User: The target is a FeoA family protein from Desulfosporosinus: MTILPVPLTTLKLGEKSNVVHLDVKGLLRRRILDLGIVPGTALTCIGKAPAGDPIAYLVRDTVIALRSEDASLIYMNSTLL

The starting design is an 88-residue minibinder: MSLKEFFEAFEDVRGFVIELEEKNGGFPFIKVQLIDKNGNVSEEMMDKLEVYKELLKRVENSDEETIKRFREKLLKKIEELEKKYKSQ

This is the structural model for those sequences.
């Protein structure tokens, strides 16, 4: 069975998965790392704007909302959502 | 800018971060960190009740246990704030 990482944007409302790796760069990468979002961290999709973007995610007691172009650079475990 | 406006229009804002710990901001405001087009982070003070209510709208109708606990936490925070608004 092949397990390939999938973009964070693949999570639908209420789905939860763990970070595999981060392809975000620059200041956004630093902010994400400062929040403790690293490989192994669980993220849950908690909402979307009416236009489908941005998408809000819950990590512990923090909400982070990202545009899909940024969220797609955070890769998640794809097995059994 | 309000959180609702952020959810509805994103031309100048790339994302946001809200830490829900009790030590954020003073009544009735909460700090919202905004991420601009260049990746810079700035802080904006938003009405705490409005922020919590907007987040609540986004987490409706989910059976996922983490979201249920988050929703319960938001409802509790809203209730506490509404009591404060009534207090003189």
């Amino acid at each position: 069975m092949t397990i390939l990482p999938v973009p964070l944007t693949t999570l639908k409302l209420g789905e939860k998965s763990n970070v595999v790796h981060l392809d975000v760069k620059g200041l956004l990468r630093r902010r994400i790392l400062d929040l403790g979002i690293v490989p192994g961290t669980a993220l849950t999709c908690i909402g979307k704007a009416p236009a489908g973007d941005p998408i809000a995610y819950l990590v512990r007691d923090t909400v982070i909302a990202l545009r899909s172009e940024d969220a797609s650079l955070i890769y998640m475990n794809s097995t059994l959502l | 800018m309000s959180l609702k406006e952020f959810f509805e229009a994103f031309e100048d804002v790339r994302g946001f971060v809200i830490e829900l710990e009790e030590k954020n901001g003073g009544f009735p405001f909460i700090k919202v960190q905004l991420i601009d087009k260049n990746g810079n982070v700035s802080e904006e003070m938003m009405d705490k009740l409005e922020v919590y209510k907007e987040l609540l709208k986004r987490v409706e109708n989910s059976d996922e246990e983490t979201i249920k606990r988050f929703r319960e936490k938001l409802l509790k925070k809203i209730e506490e704030l509404e009591k404060k608004y009534k207090s003189q």

Where does it sit?

Advisor: All structures and outcomes here are computed predictions, not assay measurements. The binder's first strand pairs with a target strand, with backbone hydrogen bonds from Arg14, Phe16, Ile18 and Leu20 to the target's Arg67, Ala65, Val63 and Asp61. The binder's sheet also meets a target helix at Leu28, Arg31 and Leu35, while its third helix covers the target's Ile46 and Leu58. Each trial edits the best binder so far, called the reference.

User: What does Ser62→Asn do?

Advisor: It scores about level with the reference, which stays. Neither residue holds a steady target contact from this loop, and Glu60's new contacts with the target's Leu13 and Ile46 bring no evident benefit.

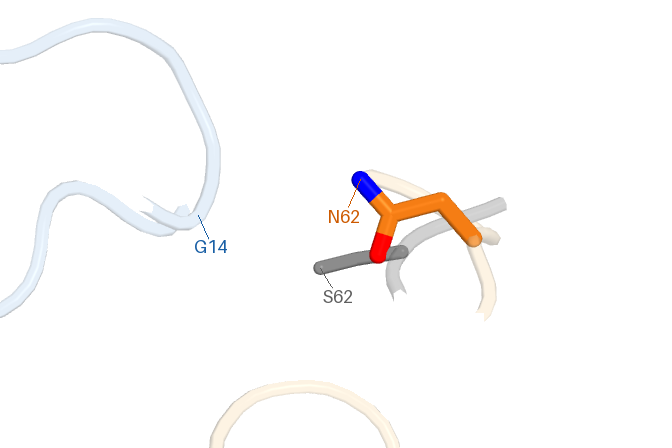
Ser62→Asn near the target's Gly14, with the old side chain gray, the new one orange and target residues blue. Throughout, dashed lines are the polar contacts of just the one model drawn; the text follows the consensus of the predictions, so the two can differ.

User: And Ile35→Thr/Arg58→Val?

Advisor: The pair is predicted to bind more weakly. In the second strand, position 35 trades packing against the target's Leu28 for a hydrogen bond to its Arg31. Position 58, in the second helix, only grazes the target either way. Lost hydrophobic contact may be the cost, but the edits are not separated.

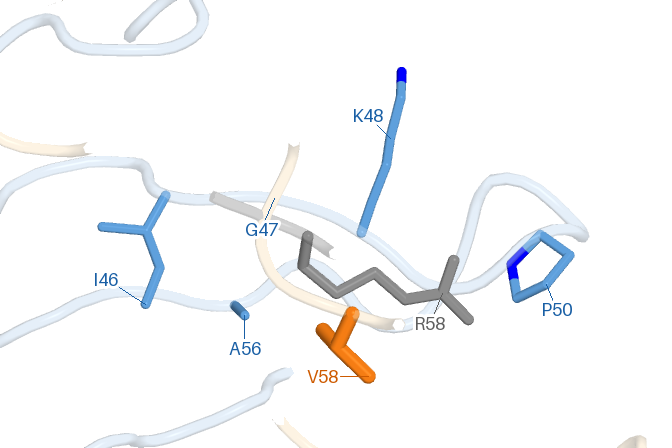
Arg58→Val near the target's Ile46, Gly47, Lys48, Pro50 and Ala56.

User: What about Leu20→His/Gly39→Tyr?

Advisor: This scores below the reference. Loop residue 20 rests against the target's Asp61 but loses its backbone bond there. Tyr39, in the third strand, reaches the target's Leu28 and Asp70, while the binder's Ile35 loses Leu28. Either edit could be responsible.

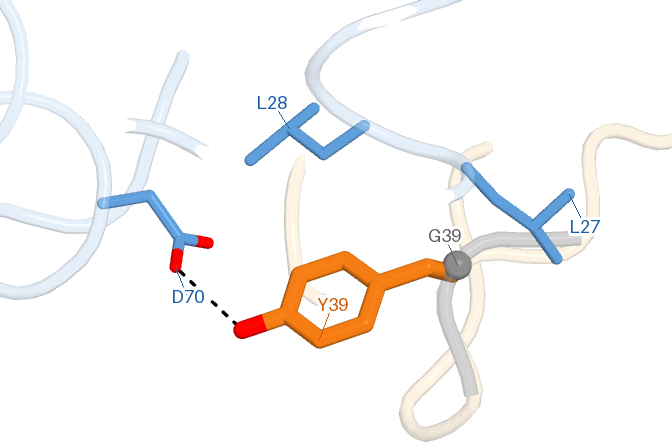
Gly39→Tyr with the target's Leu27, Leu28 and Asp70.

User: How does Ile18→Trp fare?

Advisor: It scores far below the reference. Ile18 sits in the paired strand, backbone-bonded to the target's Val63, and the variant cannot be placed reliably on the target. The indole may be too bulky for this spot.

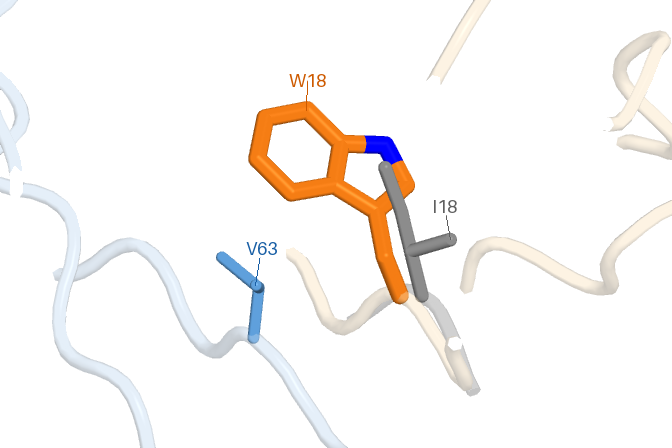
Ile18→Trp beside the target's Val63.

User: And Ile18→Leu/Leu55→Trp?

Advisor: The design is predicted to bind far more weakly. Leu18 keeps the backbone bond, and Trp55 in the second helix turns a glancing contact into packing against the target's Ile46, Ala56 and Val63. The binder's Glu19 loses its salt bridge to the target's Arg31. This trial cannot divide the blame.

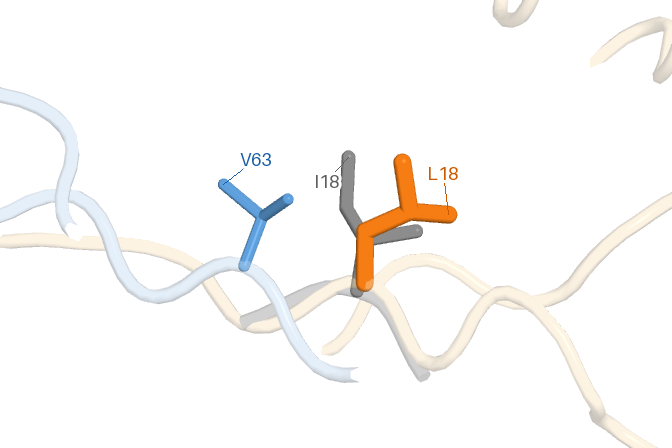
Ile18→Leu beside the target's Val63.

User: What happens with Ile18→Gln?

Advisor: It falls far below the reference, and no dependable bound arrangement emerges. A polar amide probably suits the nonpolar surroundings of the target's Val63 poorly.

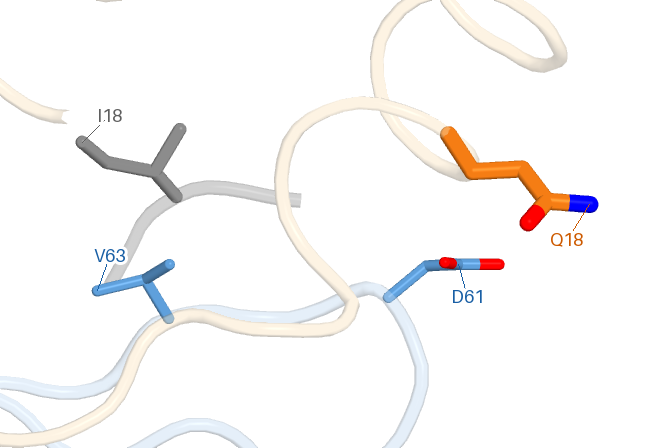
Ile18→Gln, overlaid on the earlier design's pose, by the target's Val63.

User: What about Phe7→Leu/Ile67→Phe?

Advisor: Predicted binding is weaker. In the first helix, Leu7 loses the contact Phe7 makes with the target's Ala49. In the third, Phe67 adds the target's Thr44, but neighbouring Phe70 loses the target's Ile46 and Val63, so the new ring may displace existing packing. Either edit could contribute.

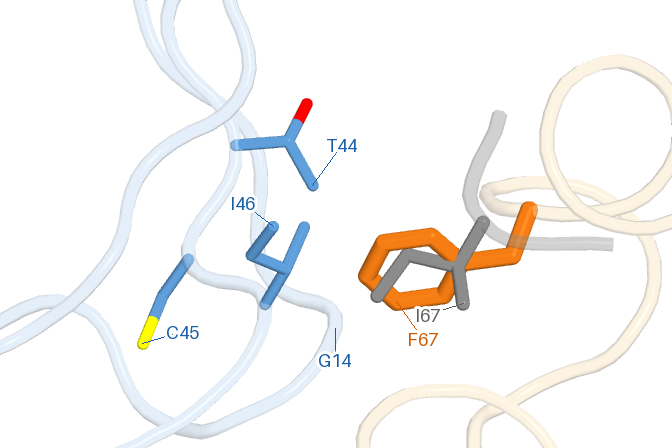
Ile67→Phe among the target's Gly14, Thr44, Cys45 and Ile46.

User: And Gln33→Trp?

Advisor: It scores below the reference. This second-strand position gains packing with the target's Leu35 but gives up a hydrogen bond to its Arg31, which also loses the salt bridge from the binder's Glu19. The new packing apparently does not compensate.

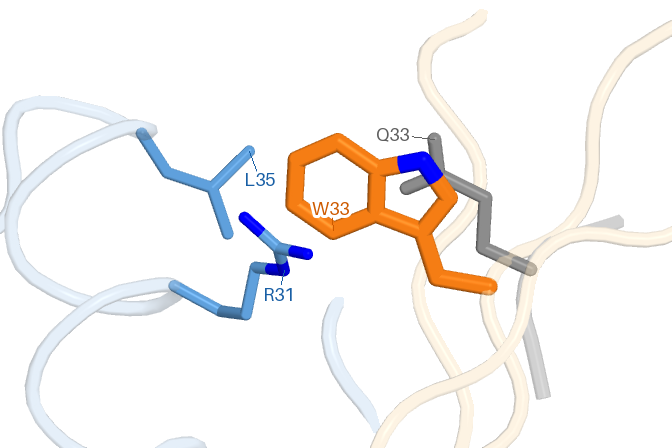
Gln33→Trp with the target's Arg31 and Leu35.

User: What does Val13→Leu/Glu19→Arg do?

Advisor: The pair is predicted to bind more tightly and becomes the reference. Loop residue 13 only brushes the target's Arg67, before and after. Position 19, in the first strand, exchanges its salt bridge with the target's Arg31 for a close approach of like charges, normally unfavourable. The binder's Arg14 gains packing against the target's Leu28, but the contacts do not clearly explain the gain, and neither edit can be credited alone.

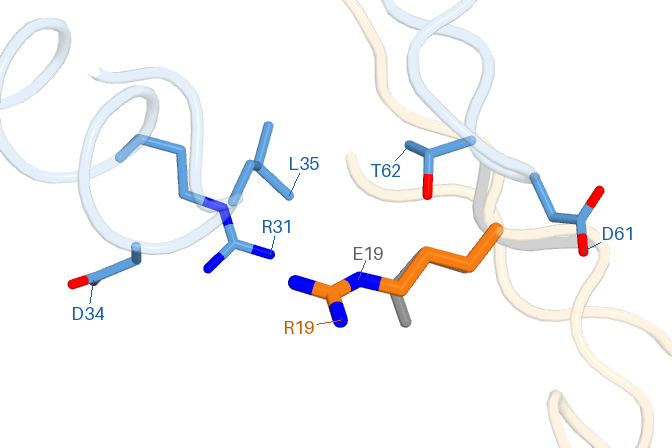
Glu19→Arg near the target's Arg31, Asp34, Leu35, Asp61 and Thr62.

User: How about Phe16→Met?

Advisor: It scores above the reference and is carried forward. Met16 keeps the strand's backbone bond to the target's Ala65 but no longer packs there, and the binder's Phe7 and Phe10 do so instead. A slimmer, flexible side chain plausibly makes room for both rings.

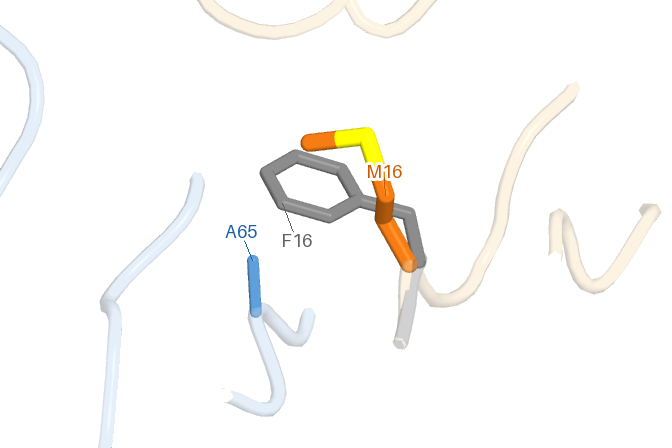
Phe16→Met beside the target's Ala65.

User: And Gly39→Ile?

Advisor: The variant scores far below the reference and has no reliable placement. Gly39 lies just at the surface of the target's Leu27 and Leu28, where a branched side chain may not fit. The binder's backbone may also need glycine's flexibility.

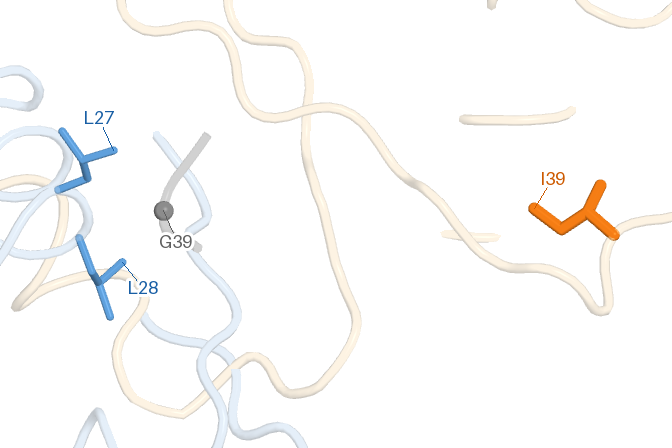
Gly39→Ile, overlaid on the earlier design's pose, near the target's Leu27 and Leu28.

User: What does Ile18→Leu do by itself?

Advisor: It is predicted to bind far more weakly. The backbone bond to the target's Val63 survives, but third-helix contacts shift: Thr66, Ile67 and Phe70 lose the target's Thr44, Leu13 and Ile46, respectively, despite gains elsewhere. Leucine is isoleucine's isomer, so shape seems to matter, perhaps through the beta-branching that favours strands.

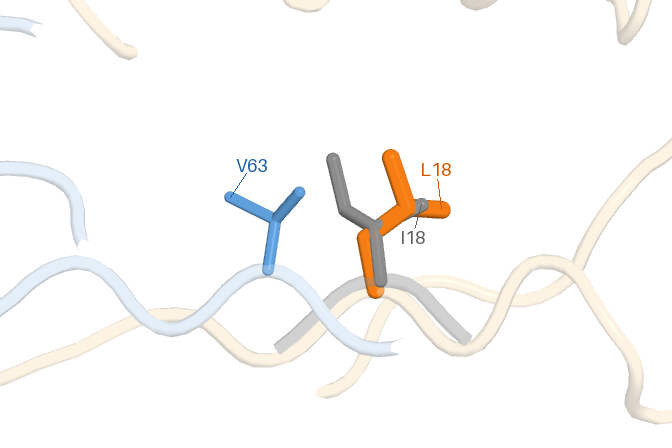
Ile18→Leu next to the target's Val63.

User: And Arg19→His?

Advisor: That scores below the reference. Both residues lie against the target's Thr62, and histidine even adds a hydrogen bond to it, so the contacts leave the loss unexplained.

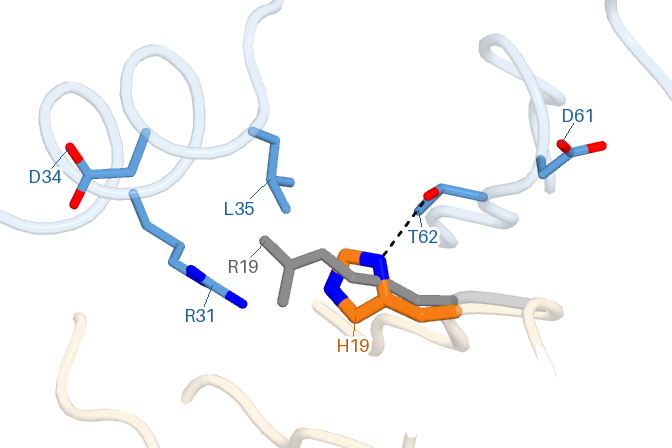
Arg19→His near the target's Arg31, Asp34, Leu35, Asp61 and Thr62.

User: How does Ile35→Met fare?

Advisor: Predicted binding is far weaker. Methionine still meets the target's Leu28 and Arg31, but Arg14 loses its backbone bond to the target's Arg67, and Phe10 leaves the target's Ala65. A change of shape here may disturb the strand pairing.

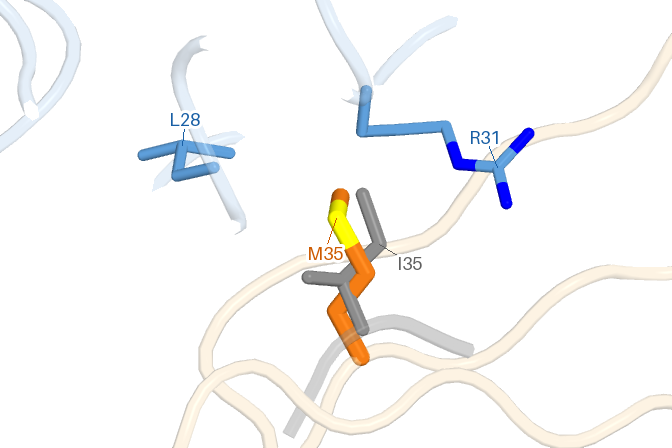
Ile35→Met with the target's Leu28 and Arg31.

User: What about Glu64→Ser?

Advisor: It is predicted to bind more tightly and becomes the reference. This loop residue stays against the target's Gly14 and now hydrogen-bonds to its backbone. Glycine leaves its backbone accessible, which probably suits a short side chain bearing a hydroxyl.

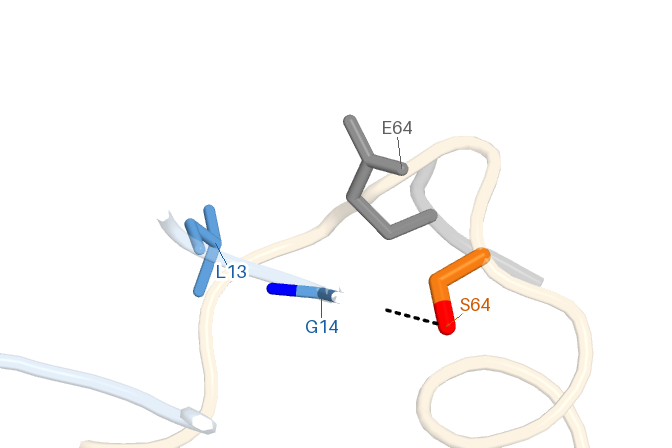
Glu64→Ser by the target's Leu13 and Gly14.

User: And Phe7→Leu/Glu11→Trp?

Advisor: Together they score below the reference. Leu7 loses the ring's packing against the target's Pro54 and Ala65, while loop residue 11 keeps its backbone hydrogen bond with the target's Arg67. That points toward position 7 without isolating it.

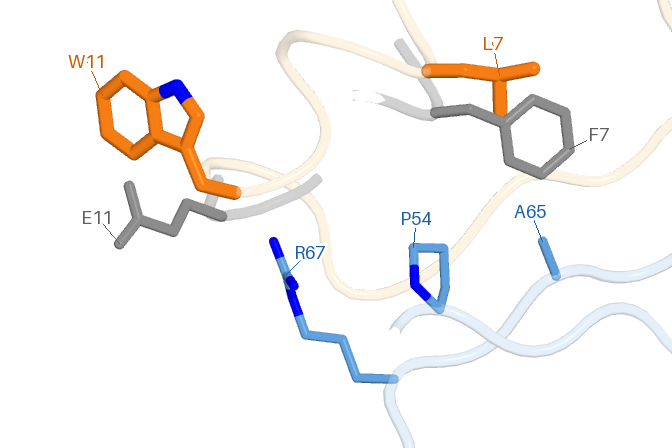
Phe7→Leu/Glu11→Trp with the target's Pro54, Ala65 and Arg67.

User: What does Ile35→Met do now that Ser64 is present?

Advisor: It scores below this reference too, though by less than before. Packing against the target's Leu28 and Arg31 persists, and the contacts offer no explanation.

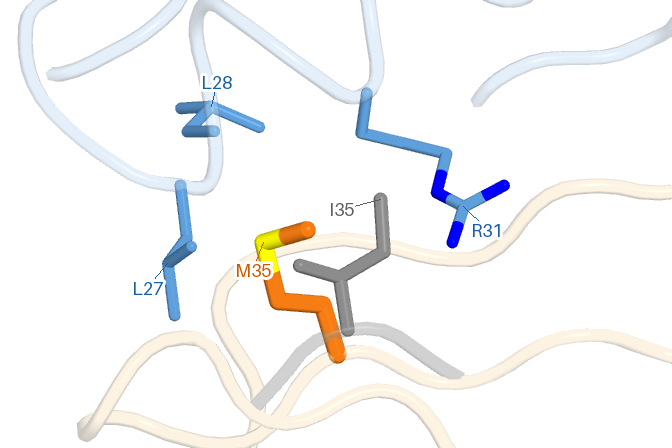
Ile35→Met near the target's Leu27, Leu28 and Arg31.

User: What about the reversal, Met16→Phe?

Advisor: It is predicted to bind more weakly. The ring reclaims the target's Ala65, and the binder's Phe7 and Phe10 both lose it, supporting the idea that methionine leaves them room.

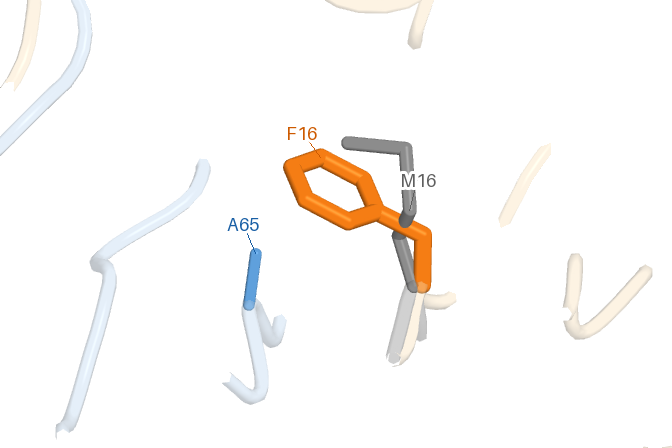
Met16→Phe beside the target's Ala65.

User: And Ile35→Glu?

Advisor: It scores far below the reference. Glutamate forms a salt bridge with the target's Arg31 but gives up packing there and at its Leu28, while Phe7 and Phe10 lose the target's Ala65. Charge pairing seems a poor substitute for isoleucine's nonpolar fit.

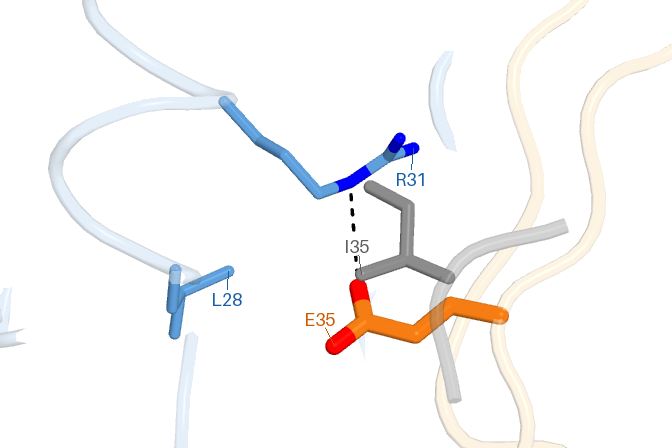
Ile35→Glu with the target's Leu28 and Arg31.

User: Which design is best overall?

Advisor: The one carrying Val13→Leu/Phe16→Met/Glu19→Arg/Glu64→Ser. It is predicted to bind far more tightly than the start, with a confidently modelled interface.

Its sequence is: MSLKEFFEAFEDLRGMVIRLEEKNGGFPFIKVQLIDKNGNVSEEMMDKLEVYKELLKRVENSDSETIKRFREKLLKKIEELEKKYKSQ

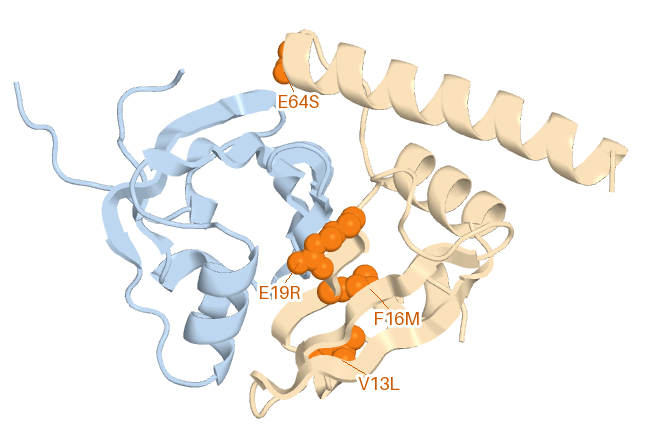
The final complex, with the target pale blue, the binder pale orange and side chains that differ from the start as orange spheres.

User: What does this target want from a binder?

Advisor: The predictions favour a strand that pairs along the target from Asp61 to Arg67, with isoleucine at binder position 18 and flexible methionine at 16, allowing aromatic Phe7 and Phe10 to cover the target's Pro54 and Ala65. Around that strand, they favour hydrophobic packing: Ile35 against the target's Leu28 and Arg31, and Ile67 and Phe70 over its Ile46, Leu58 and Val63. Small residues suit the edges, with Gly39 by the target's helix and Ser64 bonding to the backbone of its Gly14. Arginine is preferred to histidine at 19, and Arg14 and Lys73 retain salt bridges to the target's Asp70 and Asp61, though no trial edits those two.

The predictions argue against replacing Ile18 or Ile35, even with similar hydrophobic residues, against bulk at 33 or 39, and probably against shrinking Phe7. A new hydrogen bond or salt bridge looks most useful when the surrounding packing survives.